Researcher: The target is a cysteine-rich CPCC domain-containing protein from Streptomyces: MSDSYPCPCCGHRVLSAMPSSYEICPVCFWEDDGAQFRWPTMSGGANKVSLIEAQRNYQDFGACDEHGRRYVRPPAEDEPLDPAWRPIDLTRDSFEDWAAEDRAPWPDDHSVLCWWLPTFWRRDHP

The starting nanobody, numbered sequentially rather than by an antibody scheme: QVQLQESGGGLVQAGGSLRLSCAASEHTRSIEEMGWFRQAPGKEREFVAAINKDGSSTYYADSVKGRFTISRDNAKRTQYLQMSSLKPEDTAVYYCAARRFDGPDFDPFFFPYWGQGTQVTVSS

Co-folded model of the target and the binder:
Amino acid sequence: MSDSYPCPCCGHRVLSAMPSSYEICPVCFWEDDGAQFRWPTMSGGANKVSLIEAQRNYQDFGACDEHGRRYVRPPAEDEPLDPAWRPIDLTRDSFEDWAAEDRAPWPDDHSVLCWWLPTFWRRDHP
Amino acid sequence: QVQLQESGGGLVQAGGSLRLSCAASEHTRSIEEMGWFRQAPGKEREFVAAINKDGSSTYYADSVKGRFTISRDNAKRTQYLQMSSLKPEDTAVYYCAARRFDGPDFDPFFFPYWGQGTQVTVSS
Repeated sequence: MSDSYPCPCCGHRVLSAMPSSYEICPVCFWEDDGAQFRWPTMSGGANKVSLIEAQRNYQDFGACDEHGRRYVRPPAEDEPLDPAWRPIDLTRDSFEDWAAEDRAPWPDDHSVLCWWLPTFWRRDHP
Repeated sequence: QVQLQESGGGLVQAGGSLRLSCAASEHTRSIEEMGWFRQAPGKEREFVAAINKDGSSTYYADSVKGRFTISRDNAKRTQYLQMSSLKPEDTAVYYCAARRFDGPDFDPFFFPYWGQGTQVTVSS
């Protein structure tokens, strides 16, 4: 069994822990900030761009943001794209409002925050 | 990754003063806002003070306004919290925090970088 996890921005299995690890992805330069993972439209935190914007930037020019272009590298052979991972699709995935005053408690099980997993807590949305 | 190290905590009598320091490691990413939070036993971590990159904006929790002053020396990558007129209810572990964005929301979730904490104890 692999003990690697996909980067939320690029999907390559580069993280040594479940997302919200605060590791910096070597492939796309995204820092795995737990708040930006839970609220992927939030800009600011460890990264100036939001996770959704970072995912688009990676597809467009191979890094999470313009600054990161100097620091990225191609994924290694042992860093494949996770076959279960996909980018966020706001027609299928819903997220809490990060500006709301009545935020839910931080979940003990981080897999409920992973939109690409069956454990995702907000999958069934109109 | 930014690493933060607090110093200056200790035991002080009510009415006394302490100055906390927090040094940040050399880092390839710019730190915009630095601040302090505190946590008393059995309570949630609460905001104390924050300062933006150039020091032009400072923010304080109502409970410390007029008694605490935050400042920053960017050449040393260090921020300071000067605490005066200390009260027993100021007893807590004080944490340095930092983020790459400044803004008005000081929920701890928006701060990716934290120190290990320094104990401040104010005797009655």

Modeller: All structures and binding outcomes here are computed, and none is measured.

Researcher: True or false: changing the binder's Tyr113 to Ala costs it some binding.

Modeller: True, binding is predicted to fall. The edit strips an aromatic ring and its hydroxyl from CDR3, the third binding loop. Neither the starting design nor the variant docks convincingly, so no particular contact can be blamed.

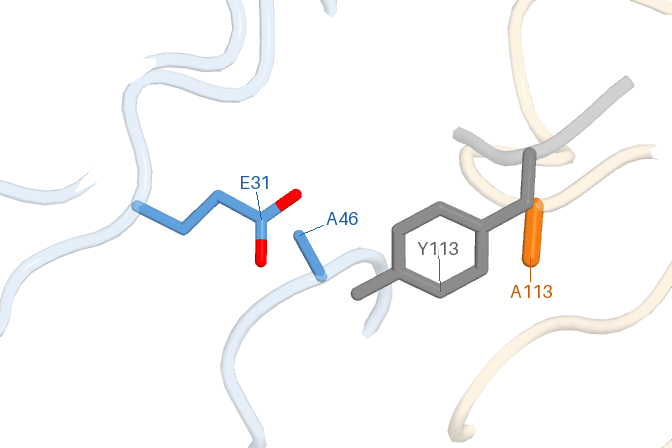
Tyr113 to Ala near target Glu31 and Ala46, with the old side chain gray, the new one orange and target residues blue. Throughout, dashed lines are the polar contacts of just the one model drawn; the description keeps to bonds found in a majority of the models.

Researcher: Verdict on Tyr113 to Asn?

Modeller: Detrimental, by prediction. Asparagine can still form hydrogen bonds but lacks tyrosine's reach and flat surface. The docking remains uncertain.

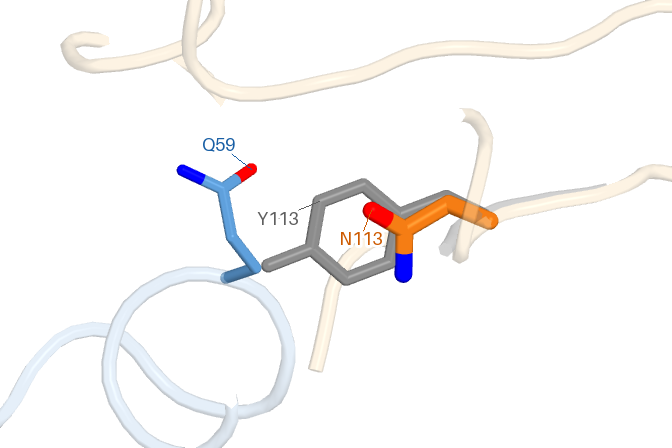
Tyr113 to Asn near target Gln59, with the old binder laid onto the new pose.

Researcher: Does Phe110 to Asn with Tyr113 to Ile weaken or strengthen the grip?

Modeller: It is expected to weaken it. CDR3 loses two aromatic rings at once, and no reliable pose emerges to show which matters.

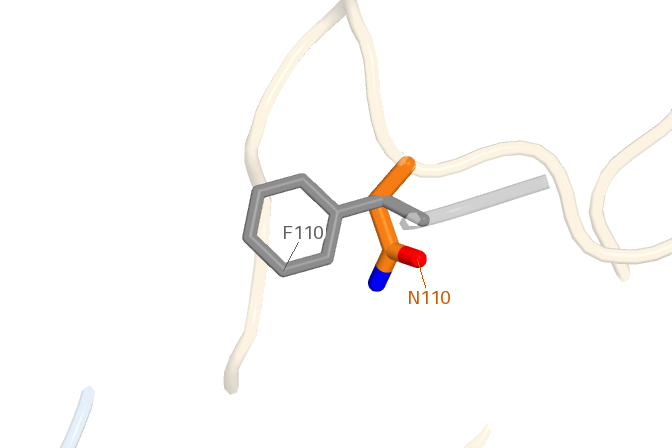
Phe110 to Asn, with the old binder laid onto the new pose and no target residue close enough to draw.

Researcher: Is Arg100 to Tyr with Tyr113 to Gly a gain, a loss or neutral?

Modeller: A predicted loss. CDR3 gives up a positive charge and takes on a flexible glycine. Either could hurt, and the binder's placement is still unresolved.

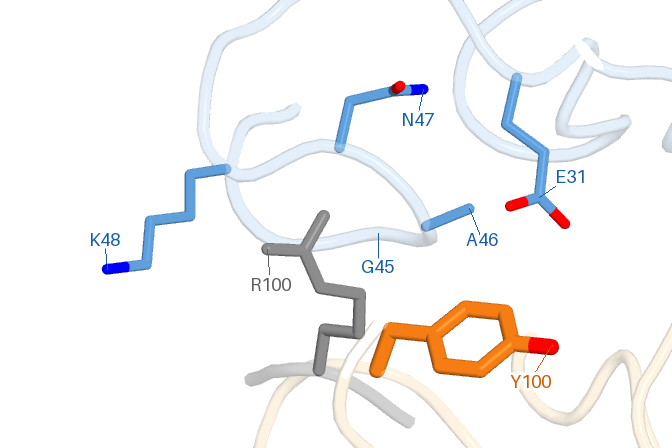
Arg100 to Tyr beside target Glu31 and Gly45 through Lys48.

Researcher: True or false: Pro112 to Thr costs binding.

Modeller: True, in the prediction. Proline restricts the backbone, so replacing it may loosen this part of CDR3, though there are no dependable contacts to check that against.

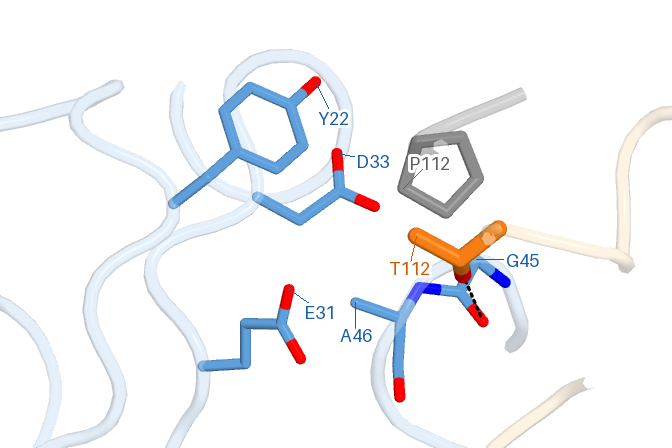
Pro112 to Thr among target Tyr22, Glu31, Asp33, Gly45 and Ala46.

Researcher: Verdict on Arg100 to Ser with Pro112 to Tyr?

Modeller: Predicted to be detrimental. One CDR3 side chain shrinks and loses its charge while the other grows bulky. With the pose unsettled, their effects cannot be separated.

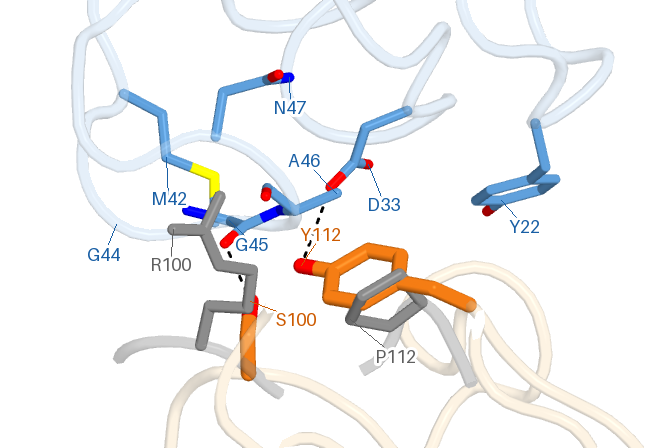
Arg100 to Ser and Pro112 to Tyr near target Tyr22, Asp33, Met42 and Gly44 through Asn47.

Researcher: Does Tyr113 to Glu weaken or strengthen the grip?

Modeller: It weakens the modelled grip, again without a trustworthy pose. Small, polar and acidic replacements all fare worse here, suggesting that tyrosine itself supplies something useful.

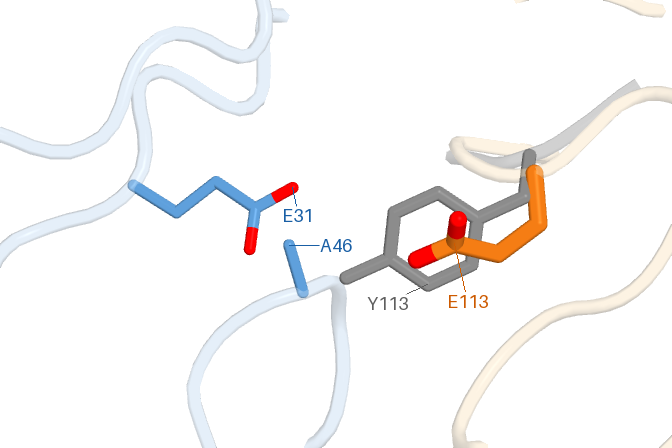
Tyr113 to Glu near target Glu31 and Ala46.

Researcher: How would you label Arg29 to Tyr with Tyr113 to Leu?

Modeller: A computed loss. Position 29 is in CDR1, the first binding loop. Losing Tyr113 would fit the earlier results, but this pair does not isolate it and the docking stays ambiguous. The starting design remains the parent sequence.

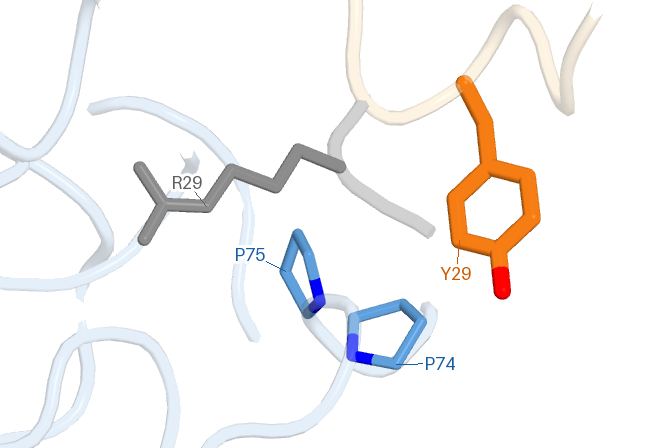
Arg29 to Tyr near target Pro74 and Pro75, with the old binder laid onto the new pose.

Researcher: True or false: Pro108 to Thr costs binding.

Modeller: False; it is predicted to gain binding, and the binder now adopts a defined pose. Thr108 makes no consistent contact with the target, so the benefit is probably indirect. Removing proline's constraint may let CDR3 take a better-fitting shape. This variant becomes the parent sequence.

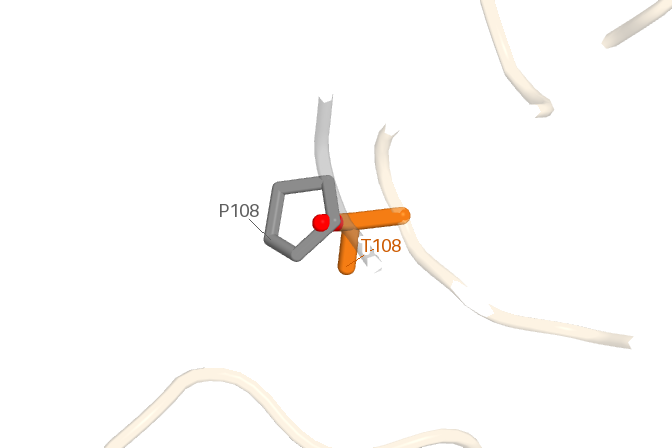
Pro108 to Thr, with no target residue close enough to draw.

Researcher: Verdict on Arg29 to Tyr alone?

Modeller: Neutral, as modelled. Binder Arg29 forms a salt bridge with target Glu31, and both rests against target Phe29 and hydrogen-bonds to its backbone. Tyrosine instead hydrogen-bonds to target Asp65 and leans on His67. Elsewhere, binder Tyr113 gains a hydrogen bond to the backbone of target Ala46, while binder Pro112 loses touch with target Gly45. The exchanges seem to cancel, and the parent sequence stays.

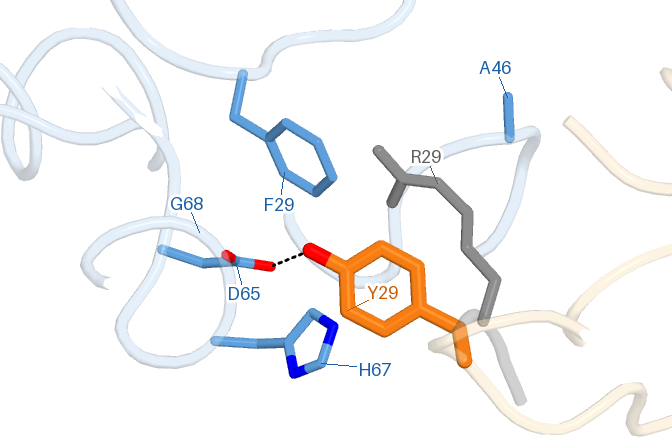
Arg29 to Tyr near target Phe29, Asp65 and His67, with the old binder laid onto the new pose.

Researcher: Does Arg100 to Tyr alone weaken or strengthen the grip?

Modeller: It is predicted to weaken it. Binder Arg100 hydrogen-bonds to the backbone of target Ala46 and lies against Ala46 and Lys48. With tyrosine, the pose becomes uncertain. A long, flexible hydrogen-bond donor probably suits this target loop better than a rigid ring.

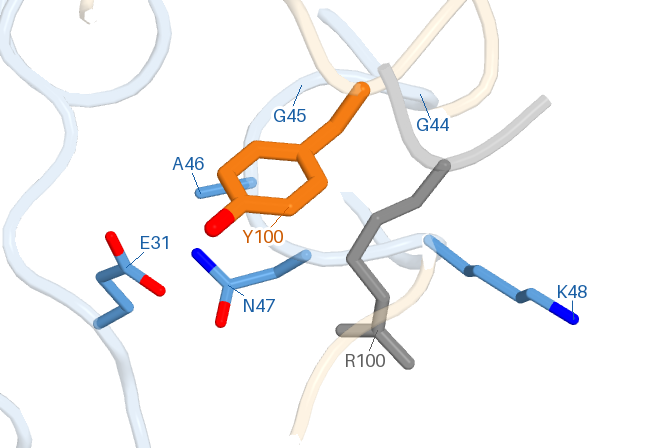
Arg100 to Tyr beside target Glu31 and Gly44 through Lys48.

Researcher: Gain, loss or neutral for Arg29 to His with Pro112 to Phe?

Modeller: A large predicted loss. In the parent sequence, Arg29 engages target Phe29 and Glu31, and Pro112 nestles against target Gly45 and Ala46. The variant has no reliable pose. Crowding by phenylalanine is plausible, but histidine could also contribute.

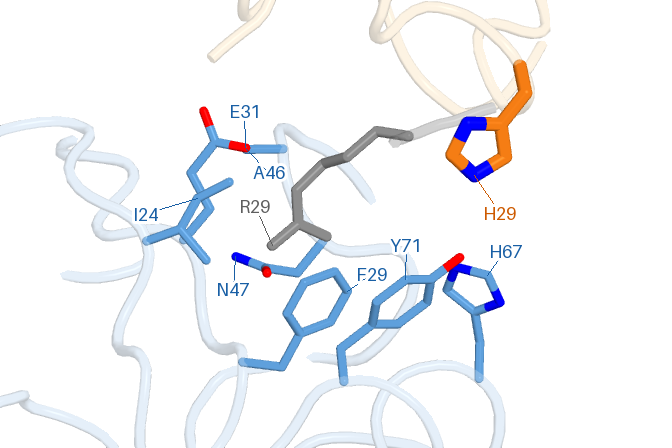
Arg29 to His near target Phe29, Glu31 and His67, with the variant laid onto the earlier design's pose.

Researcher: True or false: Arg29 to Tyr with Asp107 to Glu costs binding.

Modeller: False; predicted binding improves. Tyr29 again trades target Phe29 and Glu31 for His67. In CDR3, Asp107 forms a salt bridge with target Arg103, which the longer Glu107 only grazes. Since Tyr29 alone is neutral, Glu107 seems to make the difference, at least alongside it, although the contacts do not explain why. Both edits enter the parent sequence.

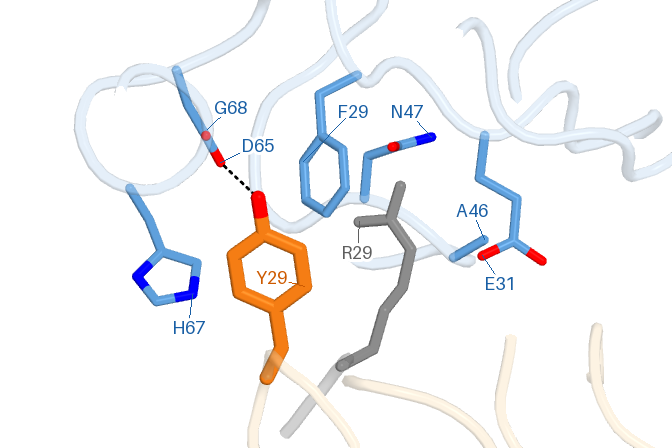
Arg29 to Tyr near target Phe29, Glu31, Asp65 and His67.

Researcher: Verdict on Phe109 to Gln?

Modeller: Strongly beneficial, by prediction. In CDR3, Phe109 sits against target Trp39 and Trp106, whereas glutamine keeps only Trp39. The pose shifts: binder Arg100 gains a salt bridge with target Glu31 and a backbone-to-backbone hydrogen bond with Gly45, which binder Arg99 now also touches. Binder Phe101 leaves target Met42 and Gly44. The slimmer, polar side chain may let CDR3 settle into a position where these bonds outweigh the lost packing. This becomes the parent sequence.

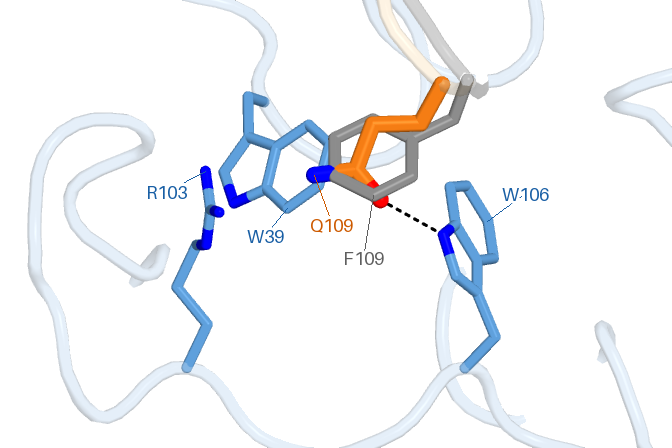
Phe109 to Gln beside target Trp39, Arg103 and Trp106.

Researcher: Does Pro112 to Ile weaken or strengthen the grip?

Modeller: It greatly weakens the predicted grip. Binder Pro112 fits against target Tyr22, Gly45 and Ala46, and with isoleucine the docking is no longer credible. As threonine also fares worse, proline's compact ring and fixed backbone probably matter more than hydrophobicity.

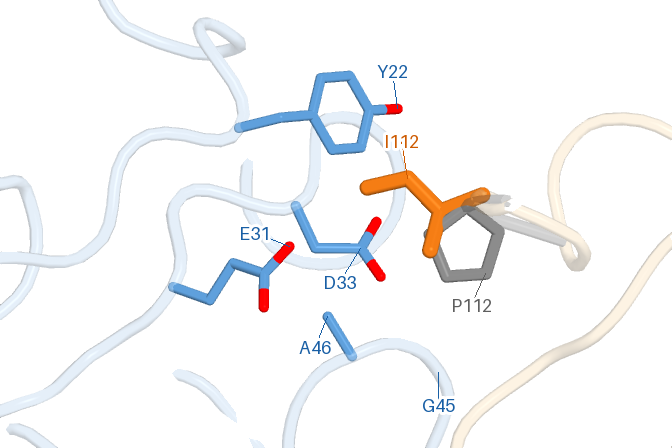
Pro112 to Ile near target Tyr22, Gly45 and Ala46, with the variant laid onto the earlier design's pose.

Researcher: How would you label Glu32 to Asp?

Modeller: A large computed loss. Binder Glu32, near the end of CDR1, has no lasting target contact, while aspartate forms a salt bridge with target Lys48. However, binder Lys53 now lies near that same positive charge, and binder Phe101 loses its backbone bond to target Gly45 and its packing with Ala46 and Asn47. The bridge and some new CDR1 contacts apparently fail to make up for that.

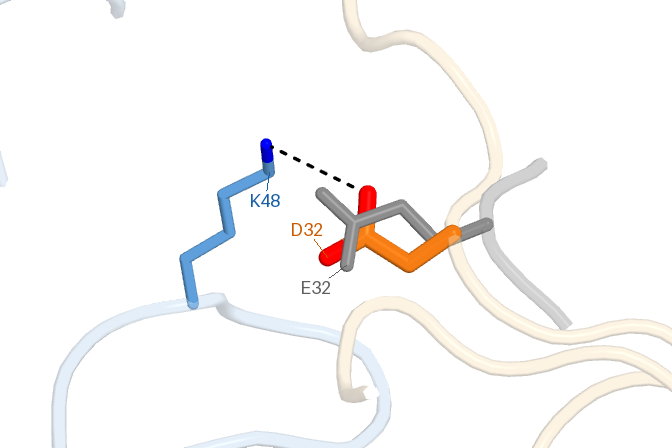
Glu32 to Asp beside target Lys48.

Researcher: True or false: Gln109 to Glu costs binding.

Modeller: True, and the predicted loss is large. Binder Gln109 rests on target Trp39, while the similarly shaped glutamate leaves the pose in doubt. A negative charge may be costly to bury against tryptophan, especially near binder Glu107.

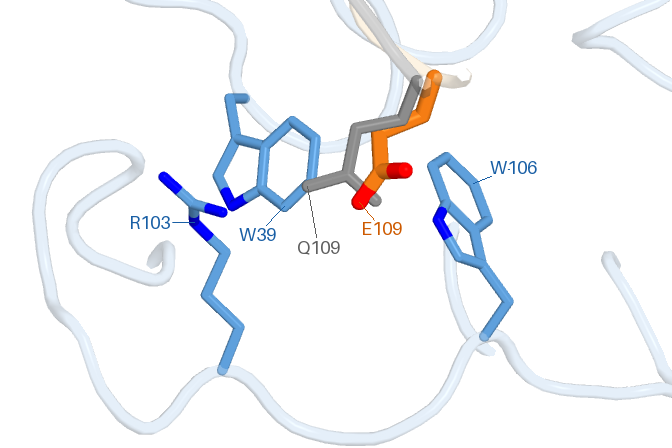
Gln109 to Glu beside target Trp39, Arg103 and Trp106.

Researcher: Which design comes out best, and what does this target want?

Modeller: The best carries Arg29 to Tyr, Asp107 to Glu, Pro108 to Thr and Phe109 to Gln. It has a confidently modelled interface and far better predicted binding than the start: QVQLQESGGGLVQAGGSLRLSCAASEHTYSIEEMGWFRQAPGKEREFVAAINKDGSSTYYADSVKGRFTISRDNAKRTQYLQMSSLKPEDTAVYYCAARRFDGPDFETQFFPYWGQGTQVTVSS

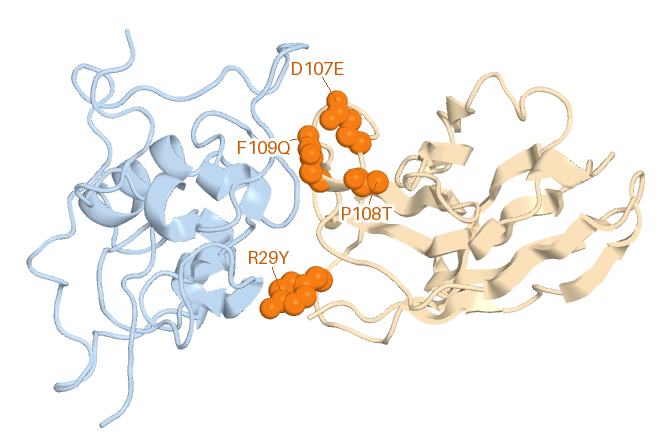
The final complex, with the target pale blue, the binder pale orange and side chains that differ from the start as orange spheres.

The predictions favor an interface carried by CDR3. Binder Arg100 and Phe101 hydrogen-bond to the backbone of target Gly45, and Phe101 covers Ala46 through Lys48. Target Glu31, on a strand, takes a salt bridge from Arg100 and a hydrogen bond from Tyr113, while compact Pro112 fits against target Tyr22, Gly45 and Ala46.

Nonpolar contacts come from binder Phe110 on target Trp39 and Met42, and binder Pro104 on target Met42 and Trp98. Nearby, the predictions favor neutral glutamine at binder position 109, threonine over proline at 108, and glutamate at 107, which in this design forms a salt bridge with target Arg103.

They argue against replacing the binder's Arg100, Pro112 or Tyr113, putting a negative charge at 109, or shortening Glu32. A new salt bridge appears to be a poor trade if it loosens CDR3's hold on the target loop around Gly45.